Fitting a helical minibinder to a Burkholderia DUF4304 protein

The site on this Burkholderia DUF4304 domain-containing protein mixes aromatic side chains on loops with polar, charged and greasy ones on strands. A binder has to cover the nonpolar surfaces while offering partners to the polar groups it takes away from water. All structures and changes in binding described here were predicted by computation, and none was checked by experiment.

Target sequence: MKEAEFSTGKVFGQAAKAAGFHGTGVTRFIELTHLWLVINHQKSSYSKLFYVNVGIFYKELLTEGFRESEIKMEFKKGASAWPHVDFRMEGCPSVRGDFQAEVDKCVAERDVQGLEEVLSRAFSRLMEFVEKSGDRKSIRRLVNEKKLAAMVLKEV

Starting binder, 84 residues: MSKAEKIMEDFVEGENAGNKKALAAGLDSLREEIKKKVEEEGDEKYKILQIDSLDGILRKSKASKMDPKVIAILEKFKKEVEKI

Modelled complex:
């Protein structure tokens, strides 16, 4: 008889839903006034660890490369198109650099409650960062100042 | 960021933006570094980190419908690293 398996994907989804993200797969999204914010659970191919990817899609740029309806379709399939701004959660200034270490510890210890708390806190801090600094000008500044390690498309 | 991610960043935005030859050369250099780390130091974790980074890159590159030649370069690199 097997006990219930520890599922990082389920904990990720529960924390994302509680933080206001939509979707049902490994990729969750929320529409804000000028942008879509996307988070993605990425399991390691060779270990039990996982990563959280963050993407920003600016609505004003979508008519040139990606239609809003196409992005919504990709979100529903659990995929993520290449975002205008792409970074790992641990790279978010408001989230702190120890995020991934905390996640890895919870995974190693199979600590469901701890993992949910770590993710919930990170999602809350991510939302604060995006509200304050998620616009194109702010992102360009943070990257230029080396305060955000992100892949940024040239049209941004 | 992993070294694979830094190489892809240079292809996307950096000094070598759009330069497939530079991308392939950078990945070739990384493959040799991974081989050295695994064979000489037993550092399988370094190899895993690069593959995981590449998987994320490939997923996004395919979803964005990047140039098939770029996808092919990334896929070739993955296959080569998996043999190490």
């Amino acid at each position: 008889m097997k006990e219930a398996e520890f599922s990082t994907g389920k904990v990720f989804g529960q924390a994302a839903k509680a933080a206001g993200f939509h979707g049902t797969g490994v990729t969750r999204f929320i529409e804000l006034t000028h942008l879509w914010l996307v988070i993605n659970h990425q399991k390691s191919s060779y270990s039990k660890l996982f990563y959280v990817n963050v993407g920003i899609f600016y609505k004003e740029l979508l008519t040139e490369g990606f239609r809003e309806s196409e992005i919504k379709m990709e979100f529903k399939k659990g995929a993520s198109a290449w975002p205008h701004v792409d970074f790992r959660m641990e790279g978010c200034p408001s989230v702190r650099g120890d995020f991934q270490a905390e996640v890895d510890k919870c995974v190693a210890e199979r600590d469901v409650q701890g993992l949910e708390e770590v993710l919930s806190r990170a999602f809350s801090r991510l939302m604060e960062f995006v509200e304050k600094s998620g616009d194109r000008k702010s992102i360009r500044r943070l990257v230029n100042e080396k305060k955000l390690a992100a892949m940024v498309l040239k049209e941004v | 960021m992993s070294k694979a991610e830094k190489i892809m960043e240079d292809f996307v935005e950096g000094e070598n933006a759009g330069n497939k030859k530079a991308l392939a050369a950078g990945l070739d250099s990384l493959r040799e570094e991974i081989k050295k780390k695994v064979e000489e130091e037993g550092d399988e974790k370094y190899k895993i980190l690069q593959i995981d980074s590449l998987d994320g890159i490939l997923r996004k590159s395919k979803a964005s419908k990047m140039d098939p030649k770029v996808i092919a370069i990334l896929e070739k690199f993955k296959k080569e690293v998996e043999k190490i």

The binder met the target through helices 1, 3 and 4. Each candidate was built from the best design so far, the incumbent, and compared with it. Edits were carried forward only where a candidate became the incumbent.

The first candidate combined S53E and D55L in helix 3. S53 had grazed target R88, and D55 had hydrogen-bonded to target S45. The pair ranked lower. No reliable pose emerged, so one can only suggest that leucine's inability to make that bond contributed.

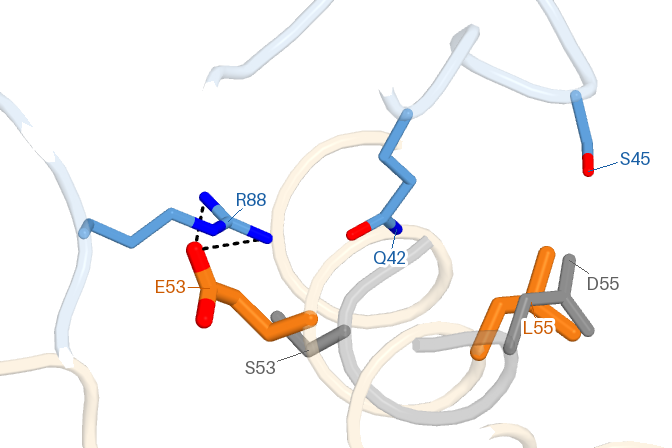
S53E and D55L near target Q42, S45 and R88, with old side chains gray, new ones orange and target residues blue. Here and below, any dashes link polar atoms that lie close in one sampled model; only those that persist from model to model count as bonds in the text.

K78Q replaced a helix 4 lysine that had no lasting contact with the target. It was predicted to impair binding. The variant could not be placed with confidence, and the contacts offered no explanation.

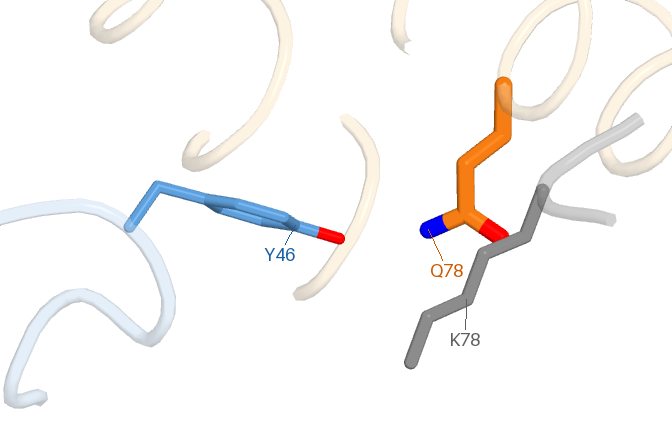
K78Q, shown with target Y46.

M66L changed a loop methionine that only brushed target W82. The edit was predicted to be harmless, though no help. Its pose was uncertain, but a similar greasy residue at such a marginal contact might reasonably matter little.

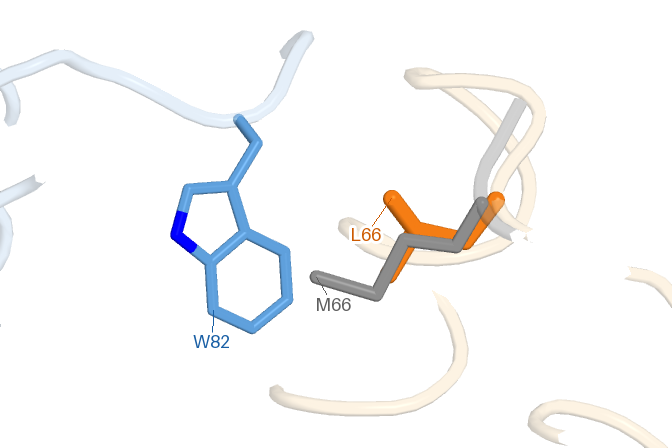
M66L beside target W82.

E9Q and V12M came together in helix 1, where E9 had rested against target M151 and V12 against target W82. The modelled interaction got much stronger, and this candidate became the incumbent. Q9 stayed on M151 and added a hydrogen bond to the backbone of target V152, while M12 kept the W82 contact. Elsewhere, binder S61 gained a hydrogen bond to W82, and binder E13 lost its bond to the backbone of target K154. A long, flexible methionine may cover the indole ring better than valine, and neutral glutamine may be easier to bury beside M151 than glutamate. Neither edit was tried alone, so the credit belongs to the pair.

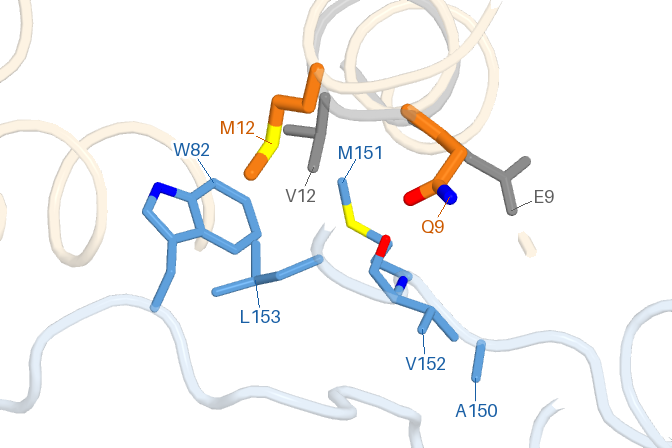
E9Q and V12M with target W82, M151 and V152.

D52W altered a helix 3 aspartate that nestled against target S44 and Y51 and hydrogen-bonded to both. It also bonded to the backbone of target S45 and, through its own backbone, to target Q42. This candidate came out far behind in the prediction, without a trustworthy pose. Tryptophan was probably too bulky for this polar niche, and it cannot accept hydrogen bonds as a carboxylate does.

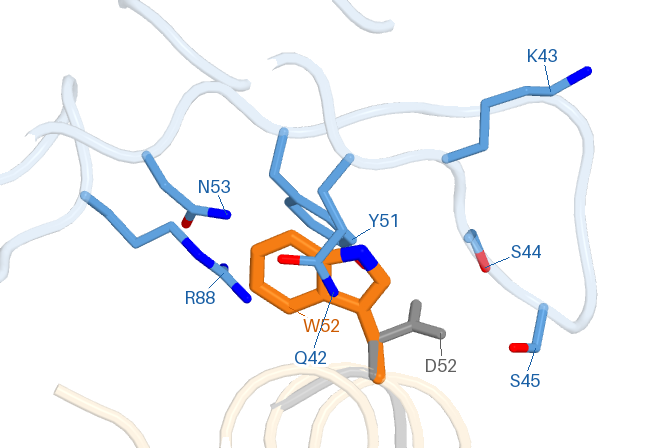
D52W laid onto the earlier design's pose, among target Q42, S44, S45 and Y51.

In K60G, the helix 3 residue replaced was a lysine that lay against target W82 and D86 and formed a salt bridge with the latter. The design ranked far lower. Glycine hardly reached W82, binder I57 and S61 lost their contacts with that residue, and binder R59 lost its hydrogen bond to target N40. Removing the side chain likely uncovered the ring, and glycine may also have loosened the helix.

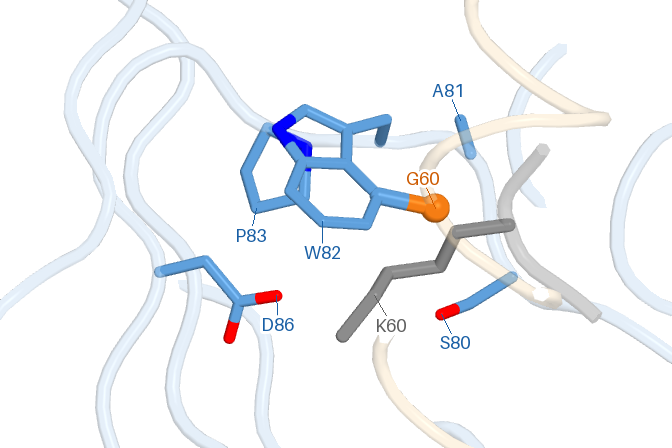
K60G facing target W82, P83 and D86.

Another candidate paired I51P with M66A. I51 in helix 3 had leaned on target Y46, while M66 sat at the fringe of target W82. Together they were predicted to be very harmful, and no dependable pose was found. Proline is the natural suspect because it disrupts helices and here adjoined binder D52, but its effect was not isolated.

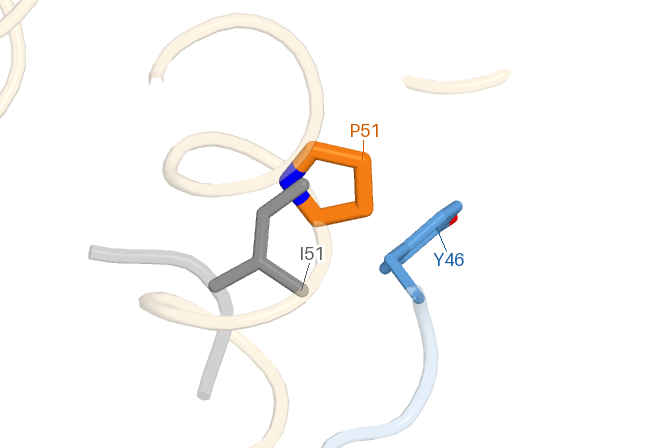
I51P laid onto the earlier design's pose, next to target Y46.

A17W put a large aromatic residue at a loop position where alanine had skimmed target K154. The ranking hardly moved. Tryptophan made no more of that contact than alanine had, although binder E13 now settled against K154. The added ring apparently found little to cover.

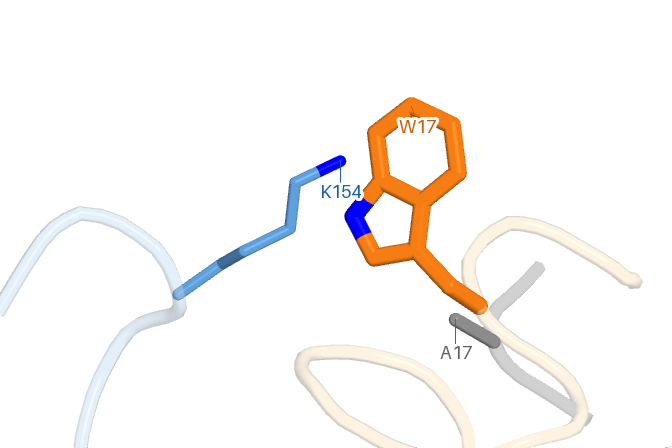
A17W near target K154.

M12E and A63G were tried together. M12 had lain on target W82, and A63 in helix 3 had made only glancing contact with target E74, S80 and A81. The modelled interaction got much weaker. E12 had no steady partner, and G63 merely skirted target S80, A81 and W82. In helix 1, M8 came off W82, and E5 and Q9 came off target M151. New contacts did not compensate: binder E5 formed a salt bridge with target R88, binder I57 met M151, and binder S64 leaned on W82. A charge in this greasy patch plausibly displaced helix 1, though the glycine may share the blame.

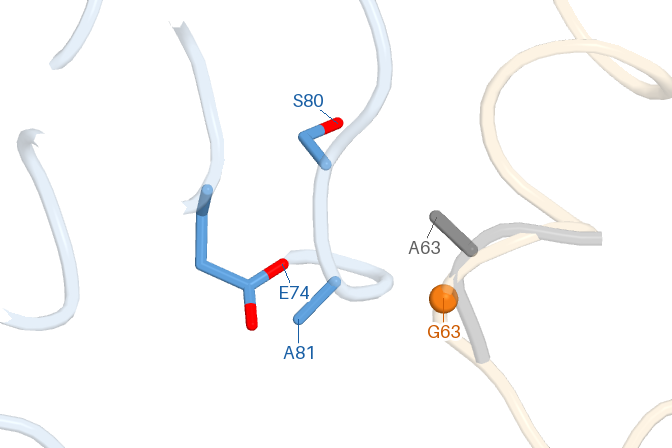
A63G with target E74, S80 and A81.

The next pair was E5D and S64A. E5 in helix 1 had touched target M151, and S64 in helix 3 had hydrogen-bonded to the backbone of target W82. The candidate came out about level in the prediction. D5 still reached M151, whereas A64 scarcely met W82 and binder S61 lost its bond to that residue. Neither serine's hydrogen bond therefore seemed essential.

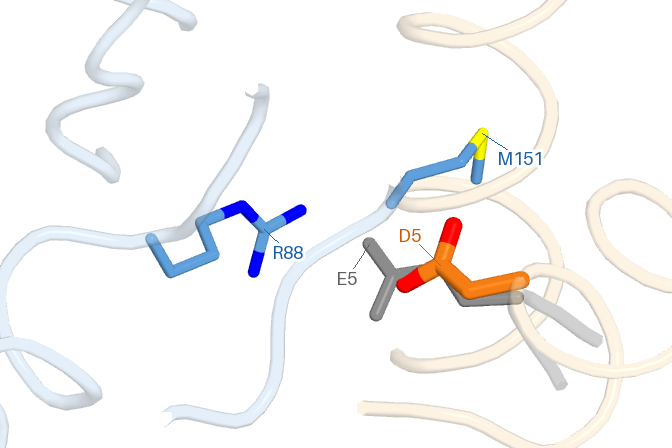
E5D alongside target R88 and M151.

S61I exchanged the helix 3 serine that hydrogen-bonded to target W82 for a branched hydrophobic residue. It was predicted to be harmful. Isoleucine pressed against W82, but binder E5 lost contact with target M151. Since the S61 bond had just disappeared without apparent cost, added bulk nudging the neighbouring helix is the likelier explanation.

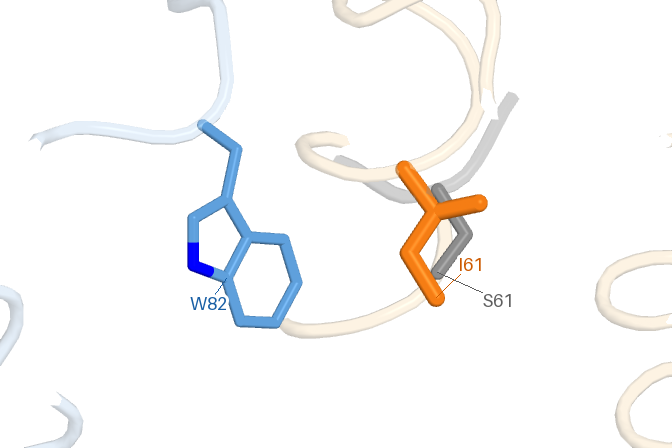
S61I against target W82.

E13T shortened a helix 1 residue that had only faint contact with target V152 and K154. The edit was predicted to improve binding and joined the incumbent. Threonine tucked against target L153 and K154, suggesting that a compact, uncharged side chain with a methyl group suited the end of this strand better than a mobile carboxylate.

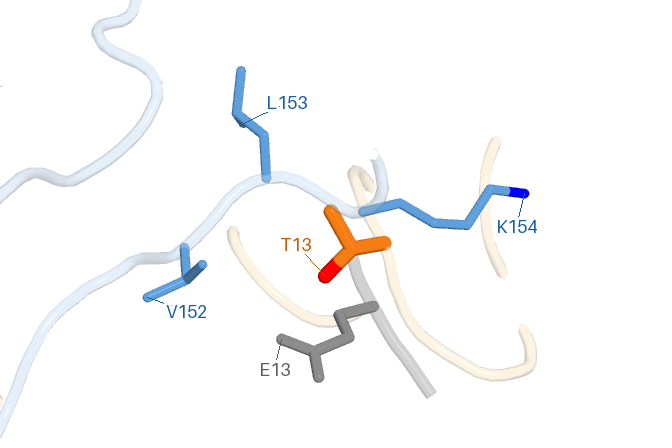
E13T beside target V152, L153 and K154.

M8V and D52T touched separate parts of the site. M8 in helix 1 had spanned target W82 and M151, and D52 had held its network with target Q42, S44, S45 and Y51. This candidate ranked far below the incumbent. V8 reached only W82. T52 kept the bonds to Q42 and S44 but lost those to Y51 and the S45 backbone, and the bond from binder S61 to W82 also went. Both replacements seemed to do only part of the original job, and either could have driven the loss.

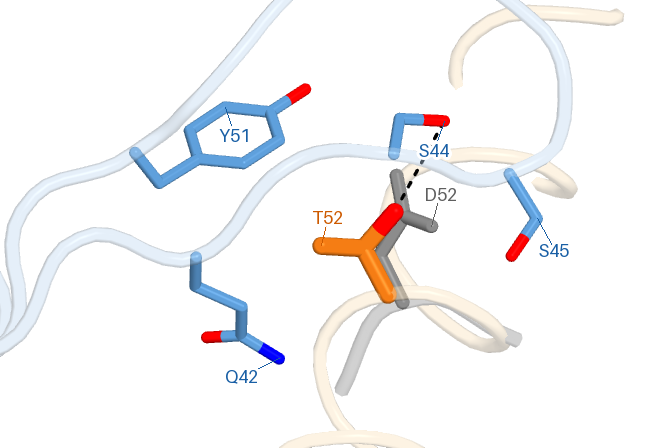
D52T among target Q42, S44, S45 and Y51.

I51M and K60Q changed the isoleucine on target Y46 and the lysine that joined target W82 and D86. Predicted binding was about unchanged. M51 stayed on Y46, and Q60 stayed on W82 while giving up D86. Binder D52 lost its bond to the backbone of target S45. Set beside the glycine result, this suggested that covering W82 mattered more than the salt bridge, unless a gain from methionine hid a loss.

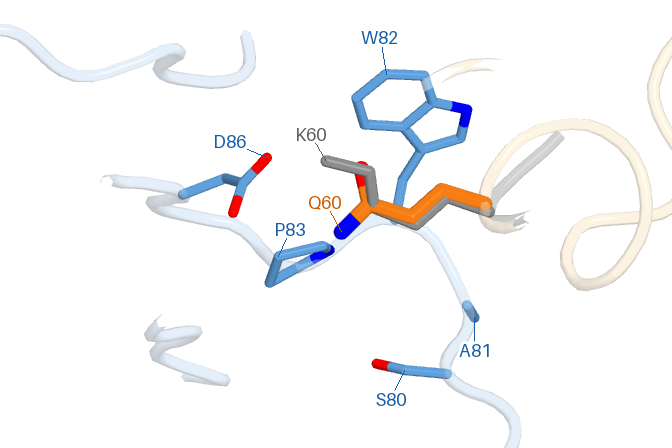
K60Q with target W82, P83 and D86.

K60R offered a different positive side chain in place of that same lysine on target W82 and D86. It came out behind in the prediction. Arginine retained both contacts, including the salt bridge, and only the bond from binder S61 to W82 vanished. The contacts explained little, though the broad guanidinium group may have fitted less comfortably than lysine's slim tip.

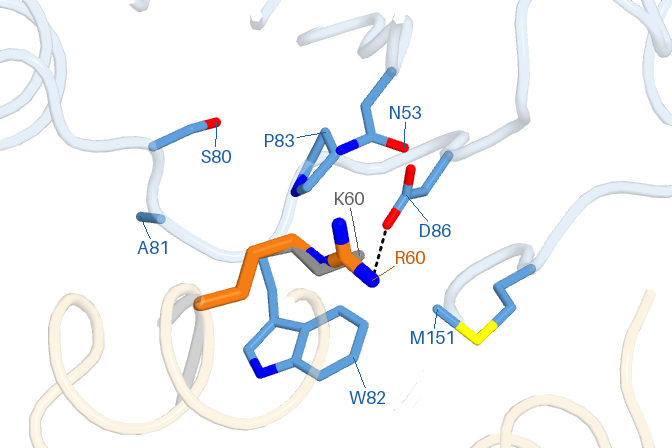
K60R near target W82, D86 and M151.

R59Y and K60Y placed adjacent tyrosines in helix 3, where R59 had hydrogen-bonded to target N40 and K60 had engaged target W82 and D86. The modelled interaction got weaker. Y59 bonded instead to the backbone of target G78, A79 and S80 and rested on A79. Y60 touched target S80, W82, P83 and D86, with a hydrogen bond replacing the salt bridge, and binder S61 again lost its bond to W82. The new contacts may not have repaid the cost of fitting bulky rings against this loop and giving up the old partners.

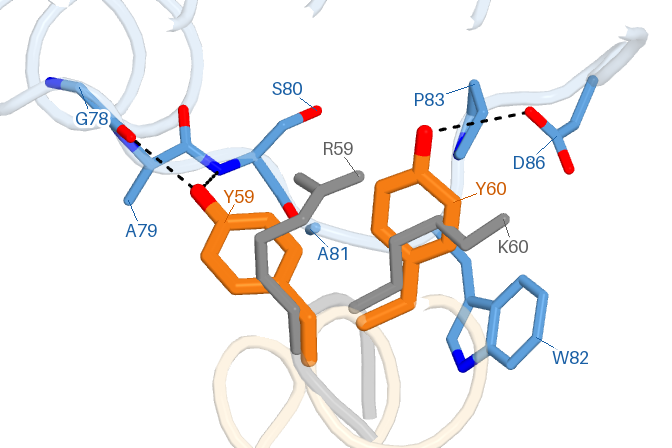
R59Y and K60Y along target G78, A79, S80, W82 and D86.

I51L swapped the isoleucine resting on target Y46 for its isomer. It ranked higher and became the incumbent. Leucine remained on Y46, binder M1 gained contact with target A150, and binder D52 lost its bond to the backbone of target S45. Leucine branches farther from the backbone and generally suits helices better, so it may have steadied helix 3 or met the ring at a better angle. The contacts alone did not settle this.

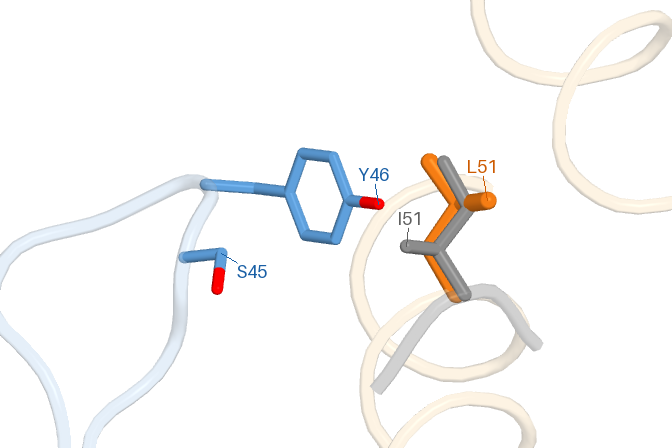
I51L next to target S45 and Y46.

The best design overall carried E9Q, V12M, E13T and I51L. It ranked far above the start, and its interface was predicted with confidence.

Final binder: MSKAEKIMQDFMTGENAGNKKALAAGLDSLREEIKKKVEEEGDEKYKILQLDSLDGILRKSKASKMDPKVIAILEKFKKEVEKI

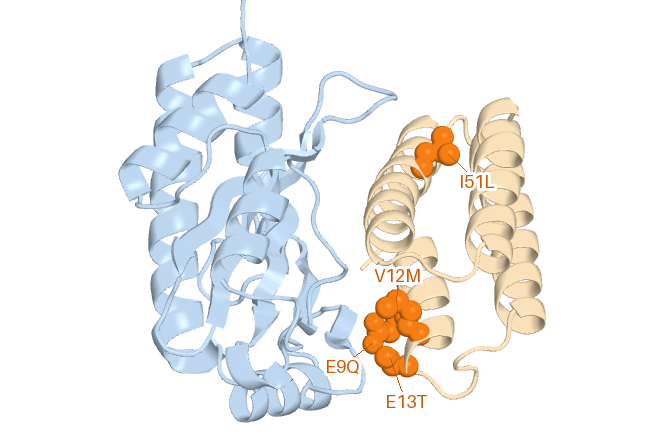
The whole final complex, with the target pale blue, the binder pale orange and side chains that differ from the start as orange spheres.

The predictions favored a binder that surrounds target W82 with mostly flexible, largely nonpolar side chains, supplied here by M8, M12, I57, M66 and the stem of K60. Along target M151 to K154, they favored uncharged residues on helix 1, namely threonine at binder position 13 and glutamine at 9, the latter tested only together with methionine at 12. Target Y46 was covered by binder I48, L51 and E82, with leucine the best residue tried at position 51. Beside it, aspartate at binder position 52 was the preferred partner for target Q42, S44 and Y51. Binder position 60 did best with a slender side chain, either lysine or, alongside I51M, glutamine.

The predictions argued against bulk at binder positions 52 and 61 and against glycine or arginine at 60. With less certainty, because the edits came in pairs, they also disfavored a negative charge at 12, proline at 51, valine at 8 with threonine at 52, and tyrosines at 59 and 60. Overall they favored side chains that fit the existing surfaces closely, and extra contacts or a preserved salt bridge did not guarantee a higher rank.